# Recognition of a DUF4160 protein by an antibody Fv

A tryptophan in a loop, with a glutamate as its immediate neighbor, was the most distinctive feature of this site on a DUF4160 domain-containing protein from Pseudomonadota. The binder was an antibody Fv, with heavy and light chains each numbered sequentially. All structures and binding effects described here came from computational prediction, and none was measured.

Target sequence: MVTTARFDDVRVVIYSNDHRPCHVHVMNWEHEAVFHLRCPEGPPQLRINYGFTYRRLKLLCALLTEDLAYQCQQWKEIHGDFD

Starting design: VH: QVQLKESGPGLVAPSQSLSITCTVSGLSLTSNGLNWVRQPPGKGLEWLGMIASDGRTTYNSTLKSRLSISKDNSKSQIFLKMNSLQTIDDARYYCVRFDDTDFIRTYWGQGTLVTVSA VL: QAVVTQESALTTSPGETVTLTCRSSTGAVIEYYDVNWVQEKPDHLFTGLIGATNNRQPGVPARFSGSLIGDKAALTITGAQTEDEAIYFCALYRRGVLVFGGGTKLTVL

Predicted complex (target, then binder):
């Protein structure tokens, strides 16, 4: 796994064992969410939520949107293509 | 400075219930979850369960029917209750804070020894 | 009912590099877990070494590192010291559930 970013109490992770389409896991000890990045243009779209509030998910999506180019680059370095 | 201190009964009769309190200082229970772990004499570690900052609990599936974890945020205390104790439950019981996503720090209590005897 | 497997014992010498491993014996993919490494010294002195698979905890010597190697998590001690003689537990964490391995007794001669 590769930790590609840290936002306060969460980390953004790309697993080498995961398959397309391009996505990230956002997690802390208590919660997890999966966002489809929709590389290269975005916007990121929530796929799965395990325990984050709606307000937290909106914030996380906004942070991923700001970091989208880097996250897509990291996905491509690990998996070779977006889809 | 973070401190976790367990307080328990020491001796418990077979088939009775165990109650252990972990008193926490230096951490807020509204922003930190805690875990219960035990170590039988001469053996390895066994995770019992956790209580999250929002009060959600998870338990070791093999022990779930006998366990209850709760907390009192205002007293900074986490509680373990285990029913139907037998001698196989002899262990040192710990409260532990695993995994802080900011700086992955683990804090251990000193543990409290529990012996099940007639 | 996940079972986590570690070497029961390893022996090394001061200055040598030693690697302790940790895996799920049920075939679960180790990458999807947060792997924690914990050191036990006498008397019941527990020290967290590694969290989130590869994050060295504050105050832990730089000779300790965590990684994934194939289907295993690994704790590597680069340049082992005599004070590293201890029991080392790994724990696999996912979605609120934690499972310890049986522990590895490391002897440094």
């Amino acid at each position: 796994m590769v930790t590609t970013a840290r936002f306060d109490d969460v980390r953004v992770v790309i697993y080498s064992n995961d398959h397309r389409p391009c996505h990230v896991h956002v997690m802390n000890w208590e919660h997890e969410a999966v966002f489809h990045l929709r590389c290269p243009e975005g916007p990121p779209q929530l796929r799965i939520n395990y325990g984050f509030t709606y307000r937290r998910l909106k914030l996380l999506c906004a942070l991923l949107t700001e970091d989208l180019a880097y996250q897509c680059q990291q996905w491509k370095e690990i998996h070779g293509d977006f889809d | 400075q973070v401190q976790l201190k367990e307080s328990g009964p020491g001796l418990v009769a077979p088939s009775q219930s165990l109650s252990i309190t972990c008193t926490v200082s230096g951490l807020s229970l509204t922003s930190n979850g805690l875990n219960w772990v035990r170590q039988p004499p001469g053996k390895g570690l066994e995770w019992l369960g956790m209580i999250a900052s929002d009060g959600r609990t998870t338990y070791n599936s093999t022990l779930k029917s006998r366990l209850s974890i709760s907390k009192d945020n205002s007293k900074s205390q986490i509680f373990l209750k285990m029913n139907s104790l037998q001698t196989i439950d002899d262990a040192r019981y710990y409260c532990v804070r695993f995994d802080d996503t900011d700086f992955i720090r683990t804090y251990w209590g000193q543990g409290t020894l529990v012996t099940v005897s007639a | 009912q996940a079972v986590v497997t570690q070497e029961s014992a390893l022996t090394t010498s001061p200055g040598e590099t030693v690697t302790l491993t940790c895996r799920s014996s049920t075939g679960a993919v180790i990458e999807y877990y947060d792997v924690n490494w914990v050191q036990e010294k006498p008397d019941h002195l527990f020290t967290g070494l590694i969290g989130a698979t590869n994050n060295r905890q504050p105050g832990v010597p730089a000779r300790f590192s965590g990684s994934l190697i194939g289907d295993k998590a690994a704790l590597t001690i680069t340049g082992a010291q005599t004070e590293d003689e201890a029991i080392y537990f790994c724990a696999l964490y996912r979605r609120g559930v934690l499972v310890f391995g049986g522990g590895t007794k490391l002897t440094v001669l």

In the starting model, target W29 lay against heavy F98 and light Y93, while heavy S53 hydrogen-bonded to target E30. Light E31 and Y32 met the target loop running from Y15 to D18. Light D34 formed a salt bridge with target R11, and light R94 and R95 paired with target E32. A script chose the mutations, and each mutant was compared with the incumbent, the best design up to that point.

Mutant 1. Heavy A52F, light V29A and light A52L were together predicted to be strongly beneficial. In CDR-H2, heavy F52 lay against target E30 as the alanine had, but offered a broader surface. Light L52 in CDR-L2 grazed target R11 and W29 instead of M1 and R11, while light A29 withdrew almost entirely from target N17. Heavy M50 also came to rest on target W29. Better enclosure of the W29–E30 loop may explain the gain, although no single mutation could be credited. This mutant became the incumbent.

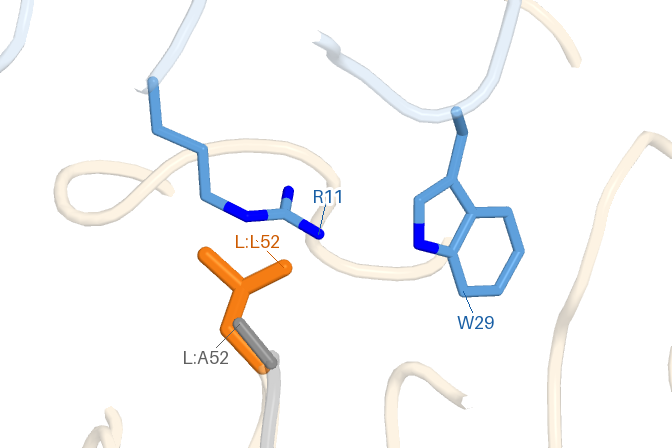
Light A52L with target R11 and W29, showing the old side chain in gray, the new one in orange and target residues in blue. The close-ups each come from a single predicted structure, whose polar contacts are dashed; only those that persist from model to model count as bonds in the text.

Mutant 2. The combination of heavy M50R, heavy R56V and light Y32W was predicted to be neutral. Heavy R50 stayed against target W29 and added a salt bridge to E30, whereas heavy V56 gave up the arginine's hydrogen bond to the E30 backbone. In CDR-L1, light W32 kept contact with target Y15 and reached H25, but lost N17 and the hydrogen bond to D18. Gains and losses may have balanced, and the incumbent stayed.

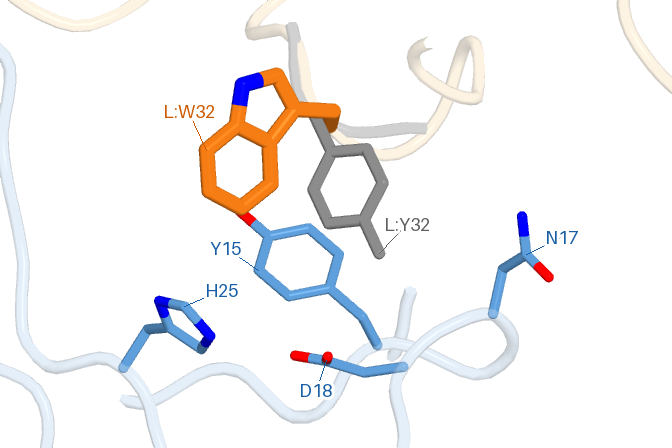
Light Y32W with target Y15, N17, D18 and H25.

Mutant 3. Heavy G33F, heavy S53D and light R95L were predicted to be strongly deleterious as a set. The complex could not be modelled reliably, so only the former contacts offered clues. Heavy G33 and S53 had both hydrogen-bonded to target E30, which a phenyl ring might crowd and an aspartate might repel. In CDR-L3, leucine could not reproduce the salt bridge from light R95 to target E32. The mutations were discarded.

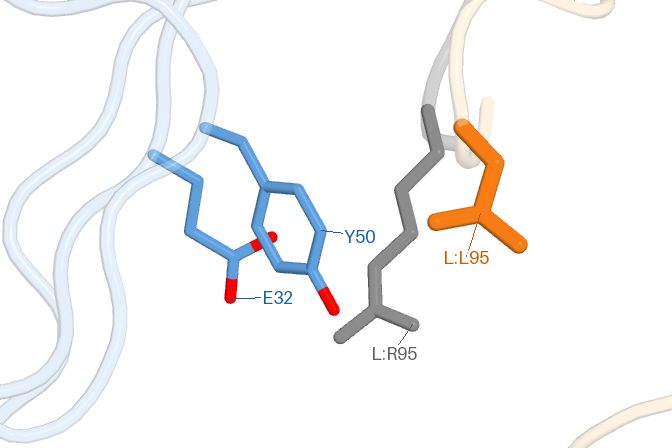
Light R95L, superimposed on the incumbent's pose, with target E32 and Y50.

Mutant 4. With heavy R56A, light Y32I and light L52V, the predicted effect was strongly deleterious. Light I32 only brushed target Y15, where tyrosine had packed against Y15 and N17 and bonded to D18. Neighboring light E31 lost a hydrogen bond to target N17, and light V52 settled against target R11. Heavy A56 released the target E30 backbone, but mutant 2 had tolerated that loss, which made the light-chain mutations the likelier cause. The incumbent was retained.

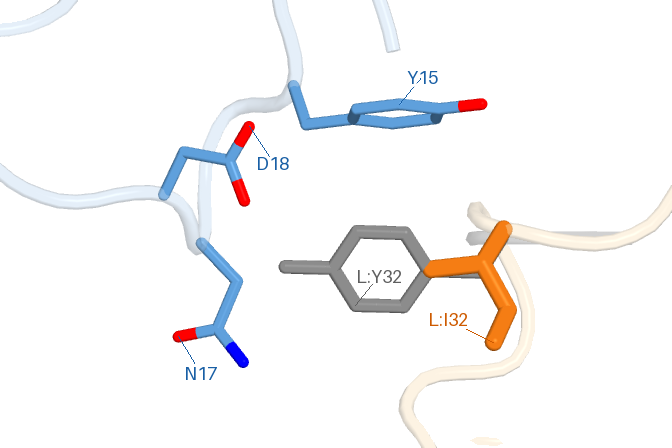
Light Y32I with target Y15, N17 and D18.

Mutant 5. Pairing light E31N with light Y32T was predicted to be strongly deleterious, and the pair was dropped. No dependable binding mode emerged. Light E31 had hydrogen-bonded to the backbone of target M1, S16 and N17 and to the side chains of the latter two. Asparagine is shorter and uncharged, and threonine lacks the tyrosine ring, so the hold on this loop probably failed.

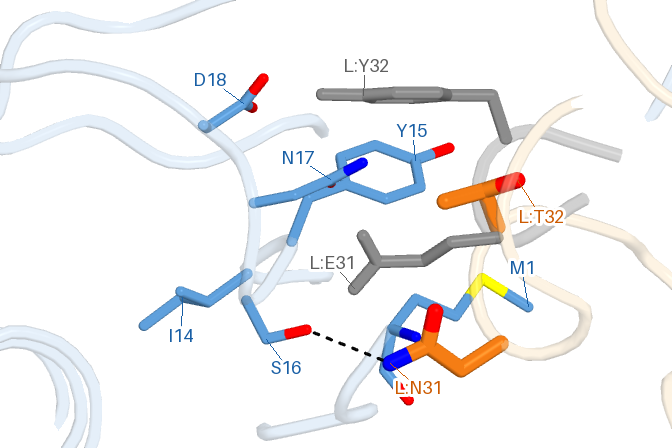
Light E31N and Y32T with target M1, I14, Y15, S16, N17 and D18.

Mutant 6. Heavy F98M with light T53R was predicted to be strongly deleterious, leaving the incumbent in place. The position of the Fv became uncertain. In CDR-H3, flexible methionine replaced a flat ring that had rested on target W29. Light T53 had only skimmed target M1, and arginine there could have brought bulk and positive charge too near target R11. Either change might have been responsible.

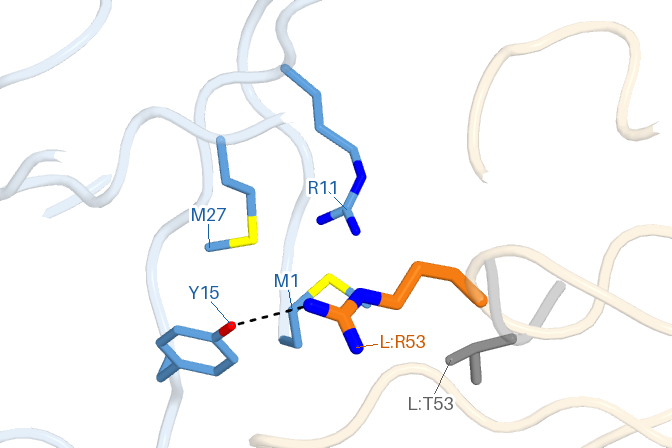
Light T53R with target M1, R11, Y15 and M27.

Mutant 7. The prediction for heavy D100L, light D34Q and light L98V was a strongly deleterious effect, and none was kept. All three original residues had bordered target W29: heavy D100 packed against it, light D34 hydrogen-bonded to it and light L98 grazed it. Glutamine also removed the charge that paired with target R11. No reliable complex was obtained, but the tryptophan's surroundings may have been disturbed from several sides.

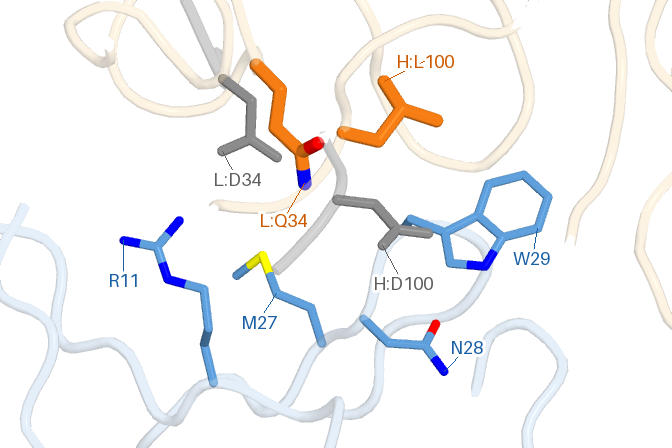
Heavy D100L and light D34Q with target R11, M27, N28 and W29.

Mutant 8. Light E31Y and Y32P were jointly predicted to be strongly deleterious and were rejected. The Fv found no convincing placement. Tyrosine at light 31 could hardly accept hydrogen bonds as the carboxylate had, while proline at light 32 removed the ring beside target Y15 and may have distorted CDR-L1.

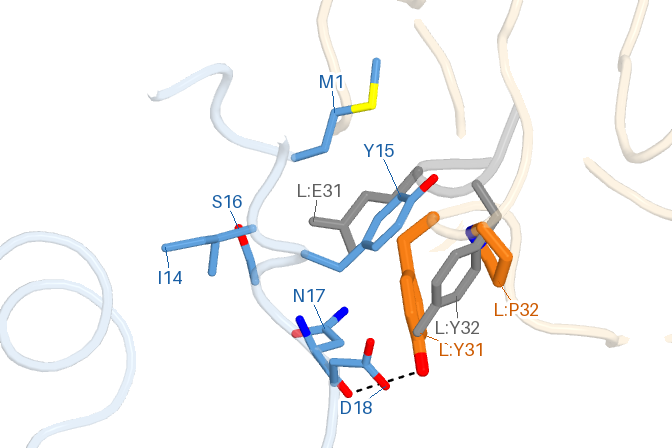
Light E31Y and Y32P with target M1, I14, Y15, S16, N17 and D18.

Mutant 9. Heavy D99S and I104E, both in CDR-H3, were predicted to be beneficial. Heavy D99 had only grazed target W29, I104 had made no lasting contact, and neither replacement engaged the target. Elsewhere, light D34 lost its salt bridge to target R11 and packed against W29, while light R95 left target Y50. These contacts did not explain the gain, which may have involved the shape of CDR-H3. Both mutations passed into the new incumbent.

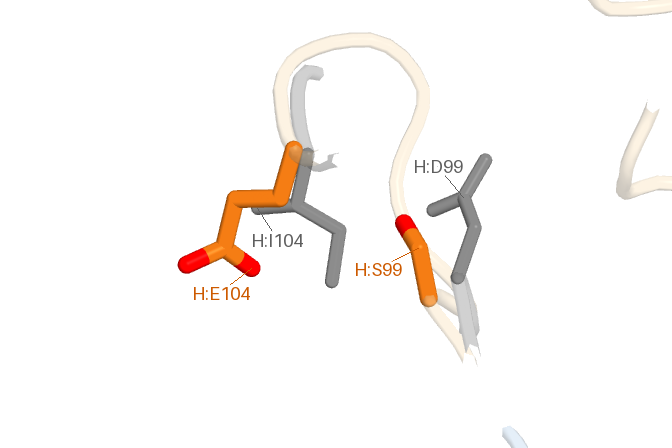
Heavy D99S and I104E, with no target residue near enough to be drawn.

Mutant 10. A mutant bearing heavy F52A, heavy D102E and light Y32R was set aside, its mutations predicted to be strongly deleterious. Its binding mode was unresolved. Alanine withdrew the ring from target E30, and glutamate lengthened a side chain already paired with target R6. Arginine at light 32 might have complemented target D18, but charge was perhaps a poor substitute for aromatic packing across target Y15, N17 and D18.

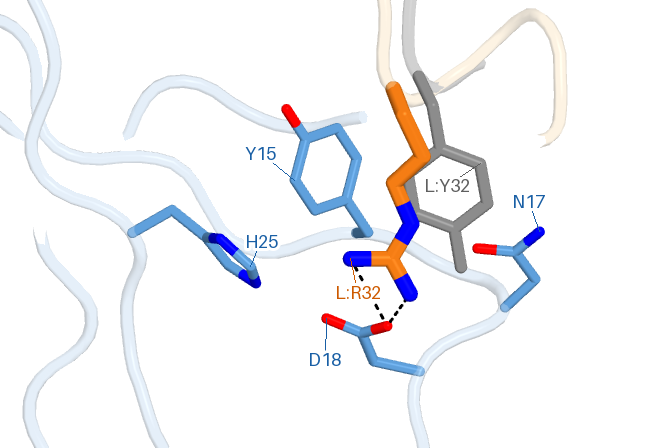
Light Y32R with target Y15, N17, D18 and H25.

Mutant 11. Light Y32E, Y93K and L98P were predicted to be strongly deleterious and went no further. The model gave no trustworthy arrangement. Light E32 would have set a negative charge beside target D18. In CDR-L3, Y93 and L98 had both packed against target W29, with Y93 also bonding to its backbone, so lysine and proline plausibly dismantled that side of the pocket.

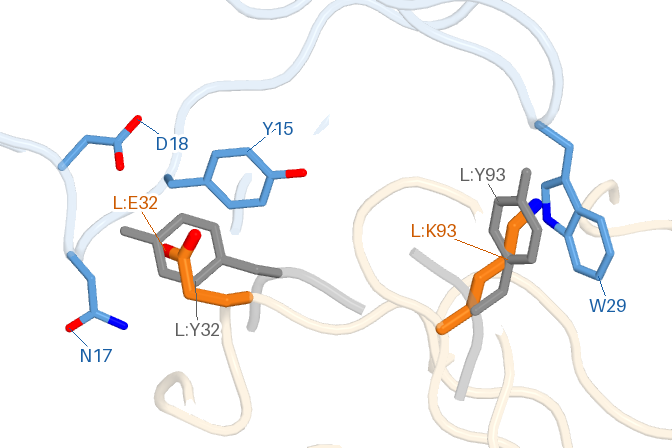
Light Y32E and Y93K, superimposed on the incumbent's pose, with target Y15, N17, D18 and W29.

Mutant 12. For light E31D with light D34I, the predicted effect was strongly deleterious, and the incumbent stood. The complex was too uncertain to interpret. Aspartate preserved the charge at light 31 but may have been too short to reach target M1, S16 and N17. Isoleucine could not replace the hydrogen bond from light D34 to target W29, so the loss could not be assigned to reach alone.

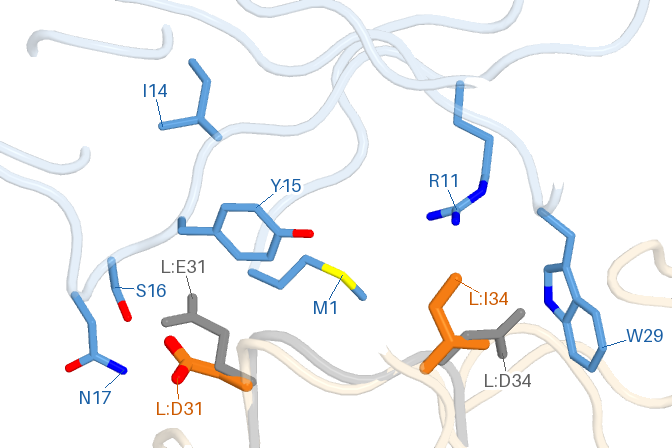
Light E31D and D34I, superimposed on the incumbent's pose, with target M1, R11, I14, Y15, S16, N17 and W29.

Mutant 13. Heavy T58S and light N36Y were predicted to be neutral. Heavy 58 stayed clear of the target in both forms. Light N36 had scarcely reached target W29, whereas Y36 packed against it and formed a hydrogen bond. Light D34 in turn left target W29 for a salt bridge with R11, and heavy N35 and D100 gained packing on target W29 and N28, respectively. The tryptophan had exchanged hydrogen-bond partners, perhaps explaining the lack of net gain. The incumbent was unchanged.

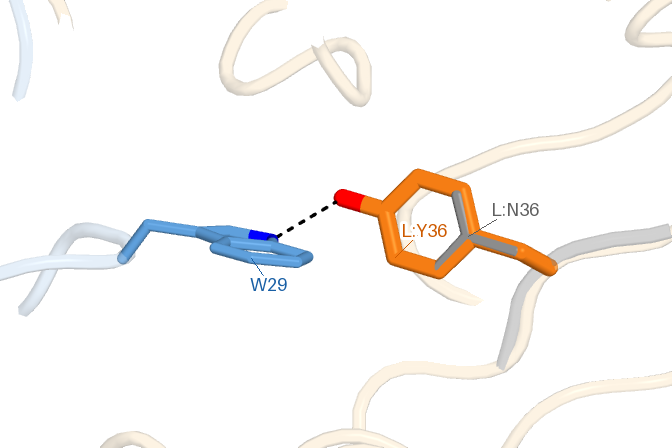
Light N36Y with target W29.

Mutant 14. Light A29N with light Y93Q was predicted to be strongly deleterious. Locally, little changed: light N29 still grazed target N17, and light Q93 kept the packing and backbone hydrogen bond to target W29. However, heavy G33, R56 and D100 lost hydrogen bonds to the target W29–E30 loop, despite new contacts with target R11, H31 and E32. The tyrosine ring may have helped seat that loop against the heavy chain. Neither mutation was adopted.

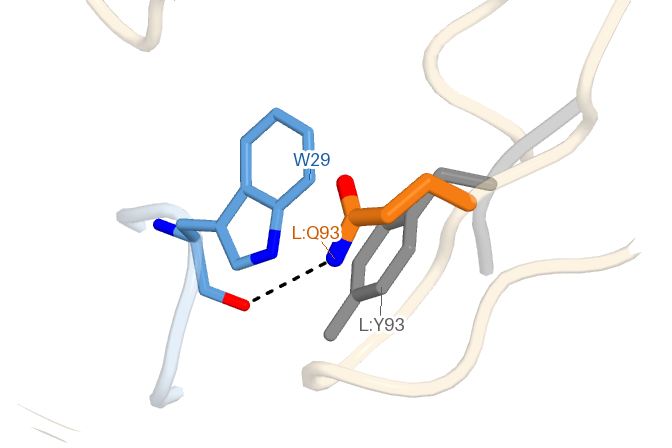
Light Y93Q with target W29.

Mutant 15. Heavy N32R, light A28T and light N36Y were predicted to be beneficial, and this mutant became the incumbent. Light Y36 again packed against target W29 and took over the hydrogen bond from light D34. Heavy N35, D100 and T101 gained packing on target W29, N28 and D9, respectively, while heavy D102 lost its salt bridge to target R6. Heavy R32 merely brushed target E30, like the asparagine before it, and light 28 remained out of contact. Because mutant 13 also carried N36Y, the tyrosine alone could not be credited. Attraction between heavy R32 and the acidic site was a possible contributor.

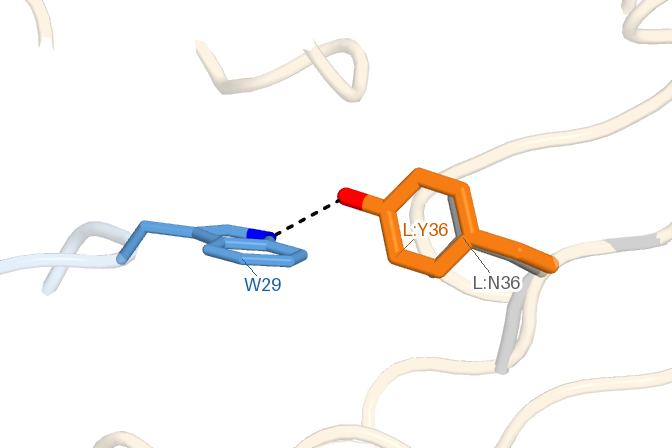
Light N36Y with target W29.

Mutant 16. Light Y32F and L52T were predicted to be strongly deleterious and were not retained. Light F32 still lay against target Y15 and N17 but, lacking a hydroxyl, lost the hydrogen bonds to D18. Light T52 packed against target R11, and heavy T101 left target D9 and V10, although heavy D102 regained its salt bridge to target R6. The hydroxyl may have mattered, yet mutant 2 had done without it. Shortening light L52, as in mutant 4, was another possible cause.

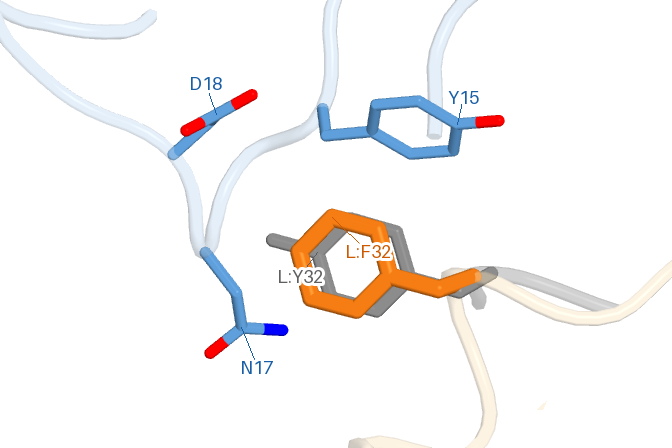
Light Y32F with target Y15, N17 and D18.

Mutant 17. The predicted effect of heavy R32K, heavy N35F and light E31W was strongly deleterious, so the incumbent remained. Heavy K32 still grazed target E30, and heavy F35 still met W29. Light W31 packed against target Y15 and N17 but made none of the glutamate's hydrogen bonds. Heavy D100 also lost its backbone hydrogen bond to target W29, possibly through crowding by F35. Salt bridges gained at target R6 and E32 apparently did not compensate.

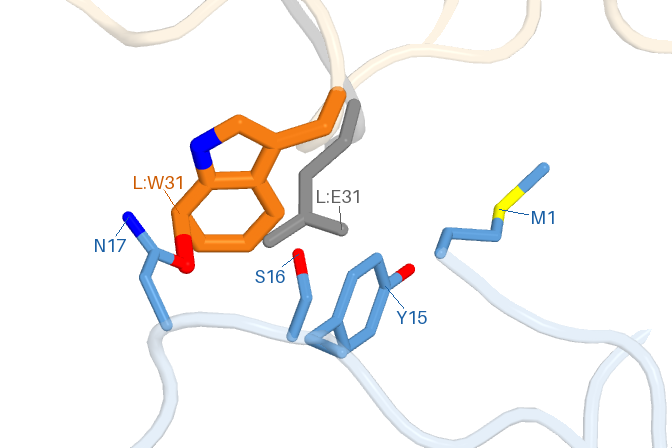
Light E31W with target M1, Y15, S16 and N17.

Mutant 15 was the best design overall, with a confidently modelled interface and much better predicted binding than the start. It carried heavy N32R, A52F, D99S and I104E, and light A28T, V29A, N36Y and A52L.

Final design: VH: QVQLKESGPGLVAPSQSLSITCTVSGLSLTSRGLNWVRQPPGKGLEWLGMIFSDGRTTYNSTLKSRLSISKDNSKSQIFLKMNSLQTIDDARYYCVRFSDTDFERTYWGQGTLVTVSA VL: QAVVTQESALTTSPGETVTLTCRSSTGTAIEYYDVYWVQEKPDHLFTGLIGLTNNRQPGVPARFSGSLIGDKAALTITGAQTEDEAIYFCALYRRGVLVFGGGTKLTVL

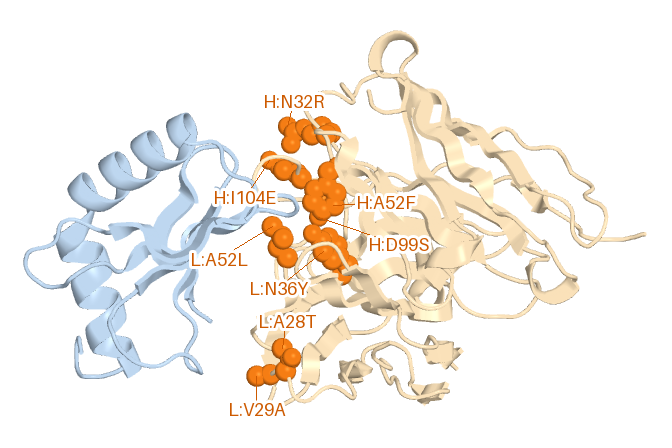
The final complex, with the target in pale blue, the binder in pale orange and side chains that differ from the start as orange spheres.

The predictions favored enclosing target W29 with aromatic rings at heavy 98, light 36 and light 93, supported by heavy N35, M50 and D100. At target E30, they favored small hydrogen-bonding residues at heavy 33 and 53 beside a phenylalanine at heavy 52. The target Y15–D18 loop was best served by glutamate at light 31 and a large, hydrogen-bonding aromatic at light 32, with tyrosine retained and tryptophan tolerated in one combination. Light D34 and R95 supplied complementary charges for target R11 and E32, although salt bridges elsewhere did not rescue mutants that lost loop hydrogen bonds. Because mutations always came in groups, these preferences remained inferences. The predictions argued against replacing light E31, removing the rings at light 32, light 93 or heavy 98, shortening light L52, and placing acidic side chains against target D18 or E30.